# Mutating a minibinder against a HigA family antidote protein

The target was an addiction module antidote protein of the HigA family, from Spirochaetota.

Target sequence: MERKPSHPGELLLEEVMKPCGITVTAAAEALHVSRKQLSELVNQRCILTPEMAVRIGTWTRTSPEMWLGMQNTLSLWEARQQKRQPIQALAACKV

Starting binder: GGKNIKIQLKLMAKLVENFDDYKDVLDELEAMIEILKKDPKLDDPEDKKKLIEKLESFKKKAEEEMKDEPKLLEKLKKAADELIKILKQ

A model of the two together, with the target as the first chain:
């Protein structure tokens, strides 16, 4: 049974901002985004874009690829929860 | 300037627990090894312990899922073992 992956906004809030005493306003200023944009991210109301992954990676001195990877994993998990018409696998083709 | 090791360890722990593509995990494992070789001192023993546990679980999952890609599986296991070795120093 696969658990829901973490939203990267949760990690940013709980593991970066709160431990360092950094407010949403201060983080938004540091990342050069609006307070609304950052608030939506840390409250898990929007996806983490590649642009934000680069900004956050620069700010925190961490890998942008890991931030974006967390979002991709969550986004795919959410897509897998959706009900859809069955799709048959493509037969192998020769190149 | 260097990477923020504390946050990077937490990111790695999340990645090996929940990921989409084994090749991406391999790339990040190799990057983490290089970071830690440059700065072998770690701040938080609990973060190290937590990551080691998740790396061991990751290896077991990879052995079960990647039987049909033995070259990639060997690279994944080698990278995970090297990182575990560094974390135990």
């Amino acid at each position: 049974m696969e658990r829901k992956p973490s939203h990267p906004g949760e990690l940013l809030l709980e593991e970066v901002m709160k431990p360092c005493g950094i407010t949403v306003t201060a983080a938004a200023e540091a990342l050069h985004v609006s307070r609304k944009q950052l608030s939506e991210l840390v409250n898990q109301r929007c996806i983490l874009t590649p642009e934000m992954a680069v900004r956050i990676g620069t700010w925190t001195r961490t890998s942008p690829e890991m931030w974006l990877g967390m979002q991709n994993t969550l986004s795919l998990w959410e897509a897998r929860q959706q009900k859809r018409q069955p799709i048959q696998a493509l037969a192998a083709c020769k190149v | 300037g260097g990477k923020n090791i504390k946050i990077q360890l937490k990111l790695m722990a999340k990645l090996v627990e929940n990921f989409d593509d084994y090749k991406d995990v391999l790339d990040e494992l190799e990057a983490m090894i290089e970071i830690l070789k440059k700065d072998p001192k770690l701040d938080d023993p609990e973060d190290k312990k937590k990551l080691i546990e998740k790396l061991e679980s990751f290896k077991k999952k990879a052995e079960e899922e990647m039987k049909d890609e033995p070259k990639l599986l060997e690279k994944l296991k080698k990278a995970a073992d090297e990182l575990i070795k560094i974390l135990k120093q």

Every structure and binding outcome here came from prediction, and none was measured.

## Helix 1 and its neighbors

The first variant, K10R, changed a binder lysine that lay against the target's Glu15 and formed a salt bridge with it. It ranked worse than the starting design, the initial baseline, and could not be placed confidently. Arginine kept the charge, so side-chain shape may have mattered.

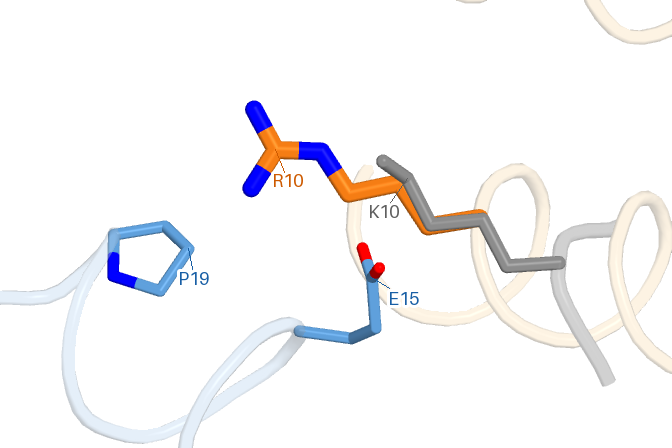
K10R near target Glu15 and Pro19, with the old side chain gray, the new one orange and target residues blue. Only one of the repeated predictions is pictured each time, with dashes for its possible hydrogen bonds; the text follows the consensus of the predictions, so the two can differ.

I7F replaced the binder isoleucine resting on target Val16 and Thr62. The calculation disfavored it and gave no reliable pose. A rigid aromatic ring was perhaps too bulky there.

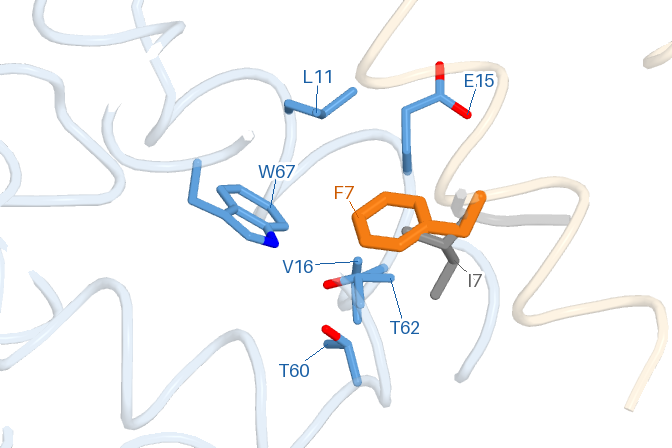
I7F among target Leu11, Val16, Thr60, Thr62 and Trp67.

N4Q, K14Y and D20V came together. Binder Asn4 had a backbone hydrogen bond with target Arg61, Lys14 touched target Leu11 and Met70, and Asp20 met target Leu76 and paired with Arg80. The variant was predicted to bind worse, with an uncertain placement. Valine could not keep that salt bridge, but no single mutation could be blamed.

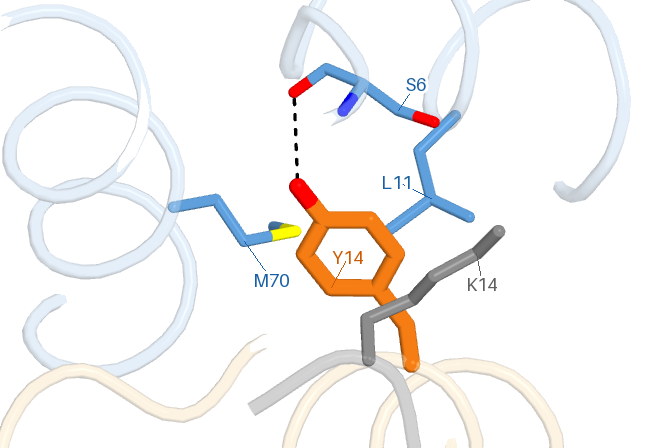
K14Y near target Ser6, Leu11 and Met70.

Q8T shortened a binder glutamine that touched target Thr62 and hydrogen-bonded to both the backbone and side chain of Ser63. It underperformed in silico, without a trustworthy pose. Threonine probably lacked the reach to engage that loop.

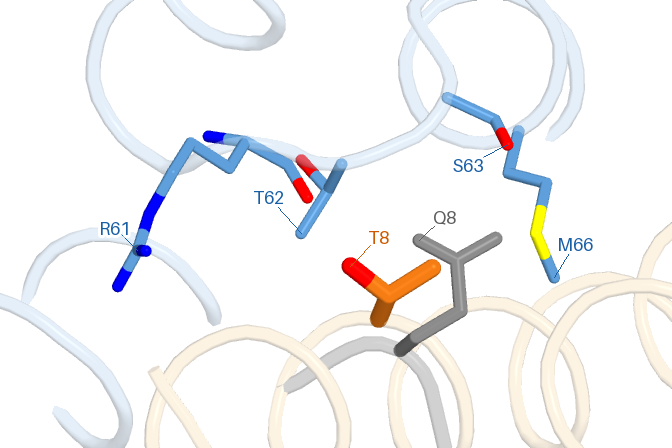
Q8T, laid onto the earlier pose, beside target Arg61, Thr62, Ser63 and Met66.

Q8R changed the same glutamine, alongside F19M and E28A. Binder Phe19 had only grazed target Thr73, while Glu28 lay on target Met66, near the like-charged Glu65. This set ranked worse and left the pose unresolved. Removing a possible repulsion was evidently not enough to offset the rest.

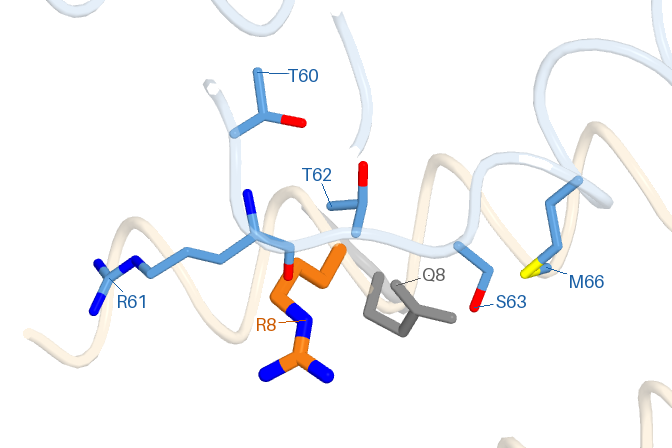
Q8R, laid onto the earlier pose, near target Thr60, Arg61, Thr62, Ser63 and Met66.

L11Y, M12D and E28M altered binder residues that all touched target Met66, with the binder's Leu11 also contacting target Leu11, Thr62 and Trp67. The combination was expected to hurt, and no dependable complex emerged. A large ring or a carboxylate could each have been awkward on this greasy surface.

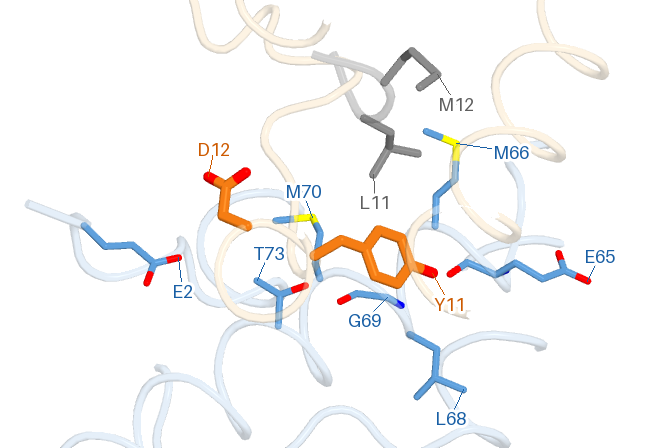
L11Y and M12D, laid onto the earlier pose, near target Glu65, Met66, Gly69 and Met70.

N4E, F19M and E28I revisited the binder residues next to target Arg61, Thr73 and Met66, respectively. The variant ranked worse. With its placement in doubt, contacts offered no explanation.

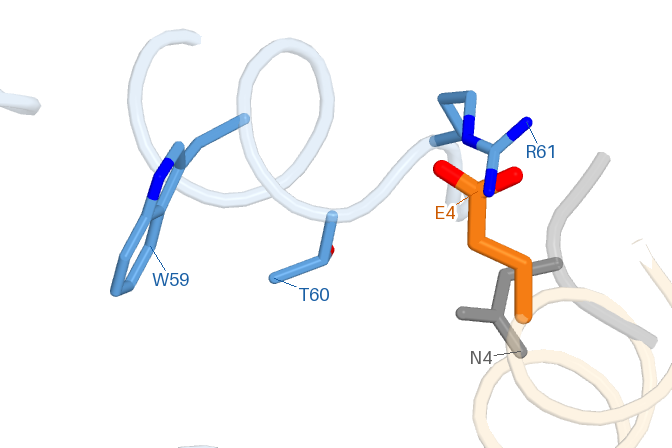
N4E, laid onto the earlier pose, beside target Trp59, Thr60 and Arg61.

I7L swapped the binder isoleucine on target Val16 and Thr62 for its isomer. It was predicted to bind better and became the baseline. Leu7 kept those contacts and added target Thr60, although binder Asp20 lost its salt bridge to target Arg80. Branching farther from the backbone probably let leucine fill the site better.

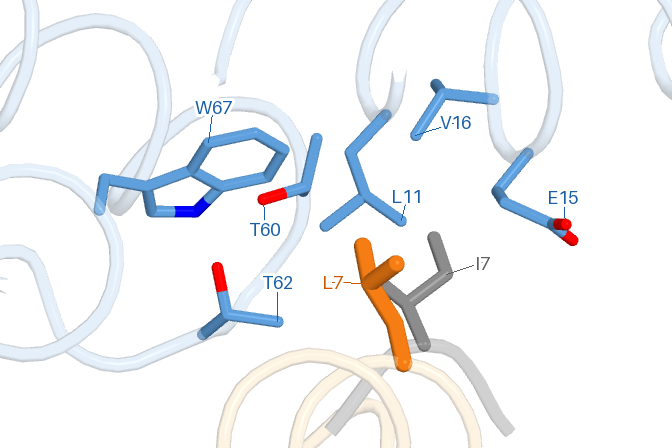
I7L among target Leu11, Val16, Thr60, Thr62 and Trp67.

K3R, L7K and E17K followed. Besides Leu7 on target Val16, Thr60 and Thr62, they replaced binder Lys3, hydrogen-bonded to target Ser63, and Glu17, hydrogen-bonded to target Arg3 and Ser6. The variant ranked far worse and had no convincing pose. Burying a charge at position 7 was a plausible cause, though it was not isolated.

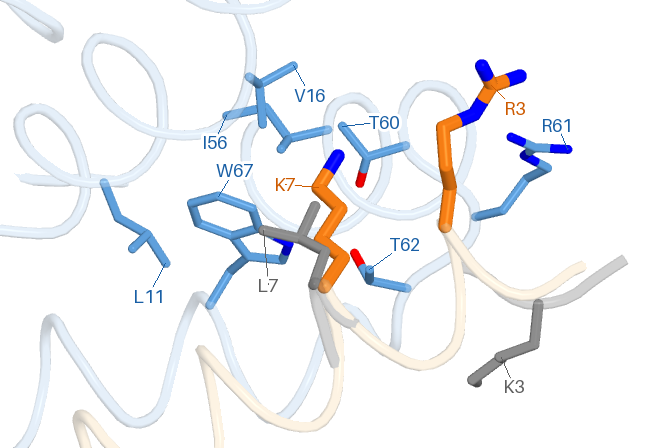
L7K and K3R, laid onto the earlier pose, near target Val16, Thr60, Arg61, Thr62 and Trp67.

## The two ends of helix 1

N18P changed a residue in the binder loop after helix 1, where asparagine had leaned on target Arg3. The calculation favored it, and it was carried forward. Pro18 lay against target Met1 and Pro5, with backbone hydrogen bonding to Glu2 and Arg3, while the side-chain bonds to target Ser63 lapsed. Proline's ring may have held the loop in a shape suited to the target's N-terminus.

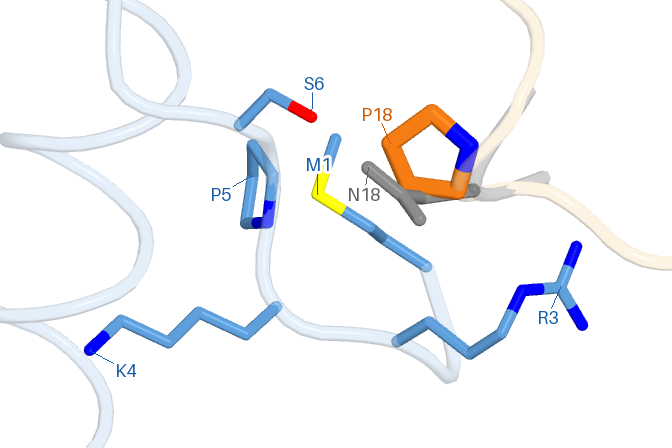
N18P beside target Met1, Arg3, Lys4, Pro5 and Ser6.

At the helix's other end, K3F replaced a binder lysine that by then touched target Arg61 and shared a backbone hydrogen bond with it. This variant outperformed the baseline in silico and took its place. Phe3 covered target Arg61 and Thr62, and binder Gln8 regained its bond to the target's Ser63 side chain. A neutral ring probably suited an arginine neighbor better than another positive charge.

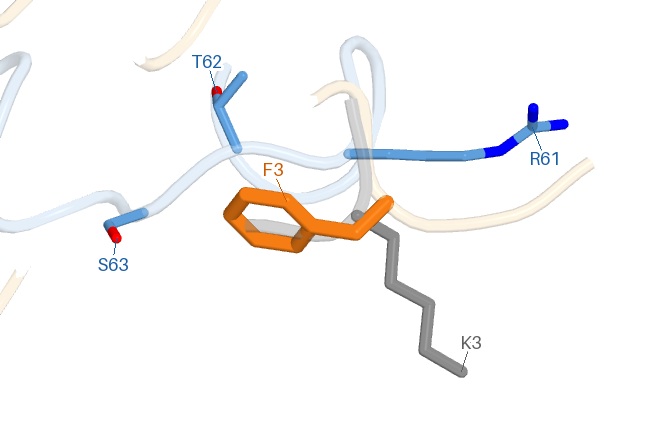
K3F near target Arg61, Thr62 and Ser63.

N4Q was then tried alone, lengthening the binder asparagine that touched target Arg61 and bonded to it backbone to backbone. It ranked worse. Gln4 still hydrogen-bonded to that backbone, but binder Phe3 moved from target Arg61 and Thr62 to Cys20, and Gln8 lost its bond to the target's Ser63 side chain. The longer residue may have nudged the helix out of position.

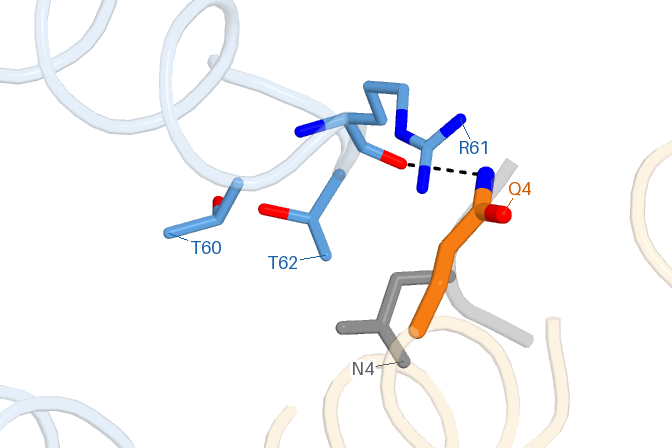
N4Q beside target Thr60, Arg61 and Thr62.

F19Y added a hydroxyl to the binder ring now lying on target Met1. Predicted binding was about the same, so the baseline stayed. Tyr19 kept that contact, and the hydroxyl apparently added nothing useful.

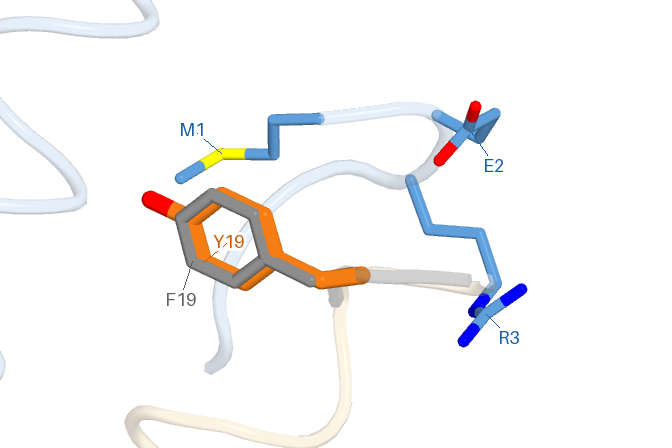
F19Y near target Met1, Glu2 and Arg3.

## Around the target's Thr62 and Met66

A79L enlarged an alanine in binder helix 4 that only brushed target Met66. It was predicted to bind far worse. Leu79 did reach Met66, but helix 1 paid for it: binder Leu11 left target Thr62, Lys10 stopped packing on target Glu15, and Gln8 lost its bond to the target's Ser63 side chain. With these neighbors, the added bulk probably crowded the interface.

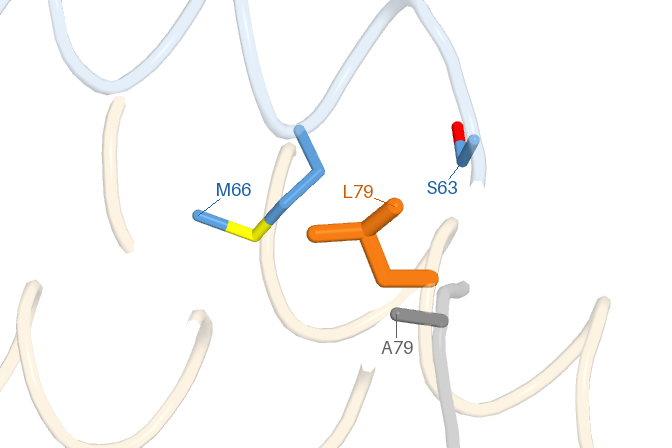
A79L next to target Ser63 and Met66.

L7V trimmed the binder leucine spanning target Val16, Thr60 and Thr62. The calculation disfavored it. Val7 no longer reached Thr60, and binder Phe3 and Asn4 lost contacts with target Arg61. Like isoleucine, valine branches near the backbone, and it probably underfilled the site.

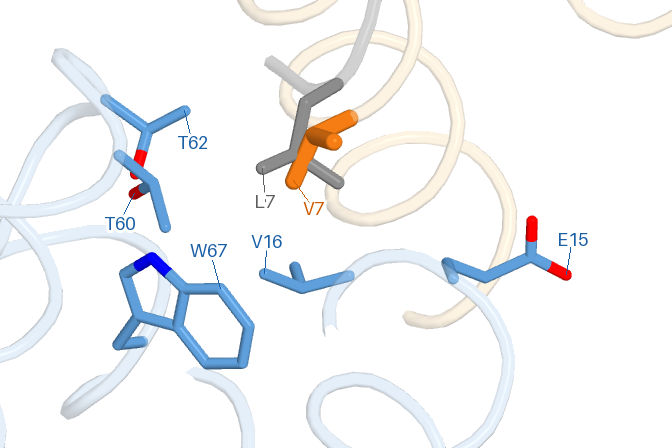
L7V among target Glu15, Val16, Thr60, Thr62 and Trp67.

N4Q, Q8M and F19Y changed the binder residues on target Arg61, Ser63 and Met1, respectively. The variant ranked about level with the baseline and was not kept. Met8 traded hydrogen bonds for packing on target Thr62, Ser63 and Met66, while binder Leu7 reached target Trp67. That packing may have offset the cost of N4Q, hinting that length mattered more than polarity at position 8.

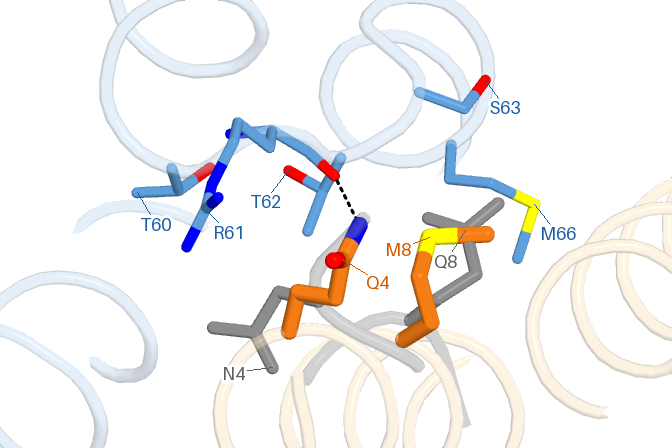
Q8M and N4Q near target Thr60, Arg61, Thr62, Ser63 and Met66.

N4Q, L11G and A79L were combined. Binder Asn4 had engaged target Arg61, Ala79 had skimmed target Met66, and the binder's Leu11 had touched target Leu11, Thr62, Met66, Trp67 and Met70. The variant was predicted to bind better and became the baseline. Gly11 made little contact, but Leu79 settled on target Met66, Leu7 gained target Leu11 and Trp67, and Phe3 shifted to target Cys20. Since N4Q and A79L had each hurt alone, removing the side chain at position 11 may have made room for them, though L11G was never tested by itself.

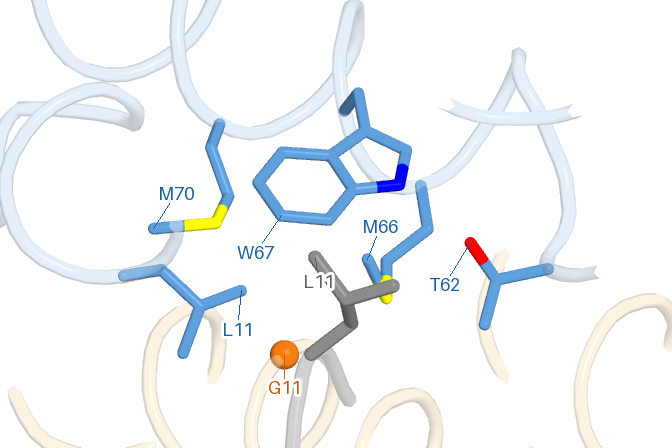
L11G facing target Leu11, Thr62, Met66, Trp67 and Met70.

## The whole interface

That last variant was the best overall, carrying K3F, N4Q, I7L, L11G, N18P and A79L. It ranked far better than the starting design, with a confidently predicted interface.

Final binder: GGFQIKLQLKGMAKLVEPFDDYKDVLDELEAMIEILKKDPKLDDPEDKKKLIEKLESFKKKAEEEMKDEPKLLEKLKKLADELIKILKQ

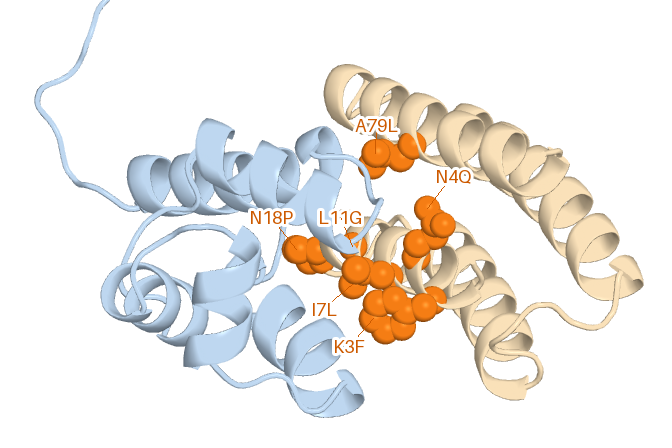
The final complex, with the target pale blue, the binder pale orange and side chains that differ from the start as orange spheres.

The predictions favored leucine at binder position 7, seated among target Leu11, Val16, Thr60, Thr62 and Trp67. Flanking it, they favored an aromatic ring at position 3, lysine at 10 to pair with target Glu15, and a long, uncharged side chain at 8 beside target Ser63. Proline at 18 suited the target's N-terminus, with either phenylalanine or tyrosine at 19 on target Met1. Binder Lys14 and Leu15 covered target Met70 in the final model.

The calculation disfavored aromatic or shorter side chains at position 7, threonine at 8 and arginine at 10, and variants that put new charges on the hydrophobic patch also fared poorly. Around target Met66, it appeared to want close packing without crowding: leucine at 79 was favored only together with glycine at 11 and glutamine at 4, so those positions are best designed as a group.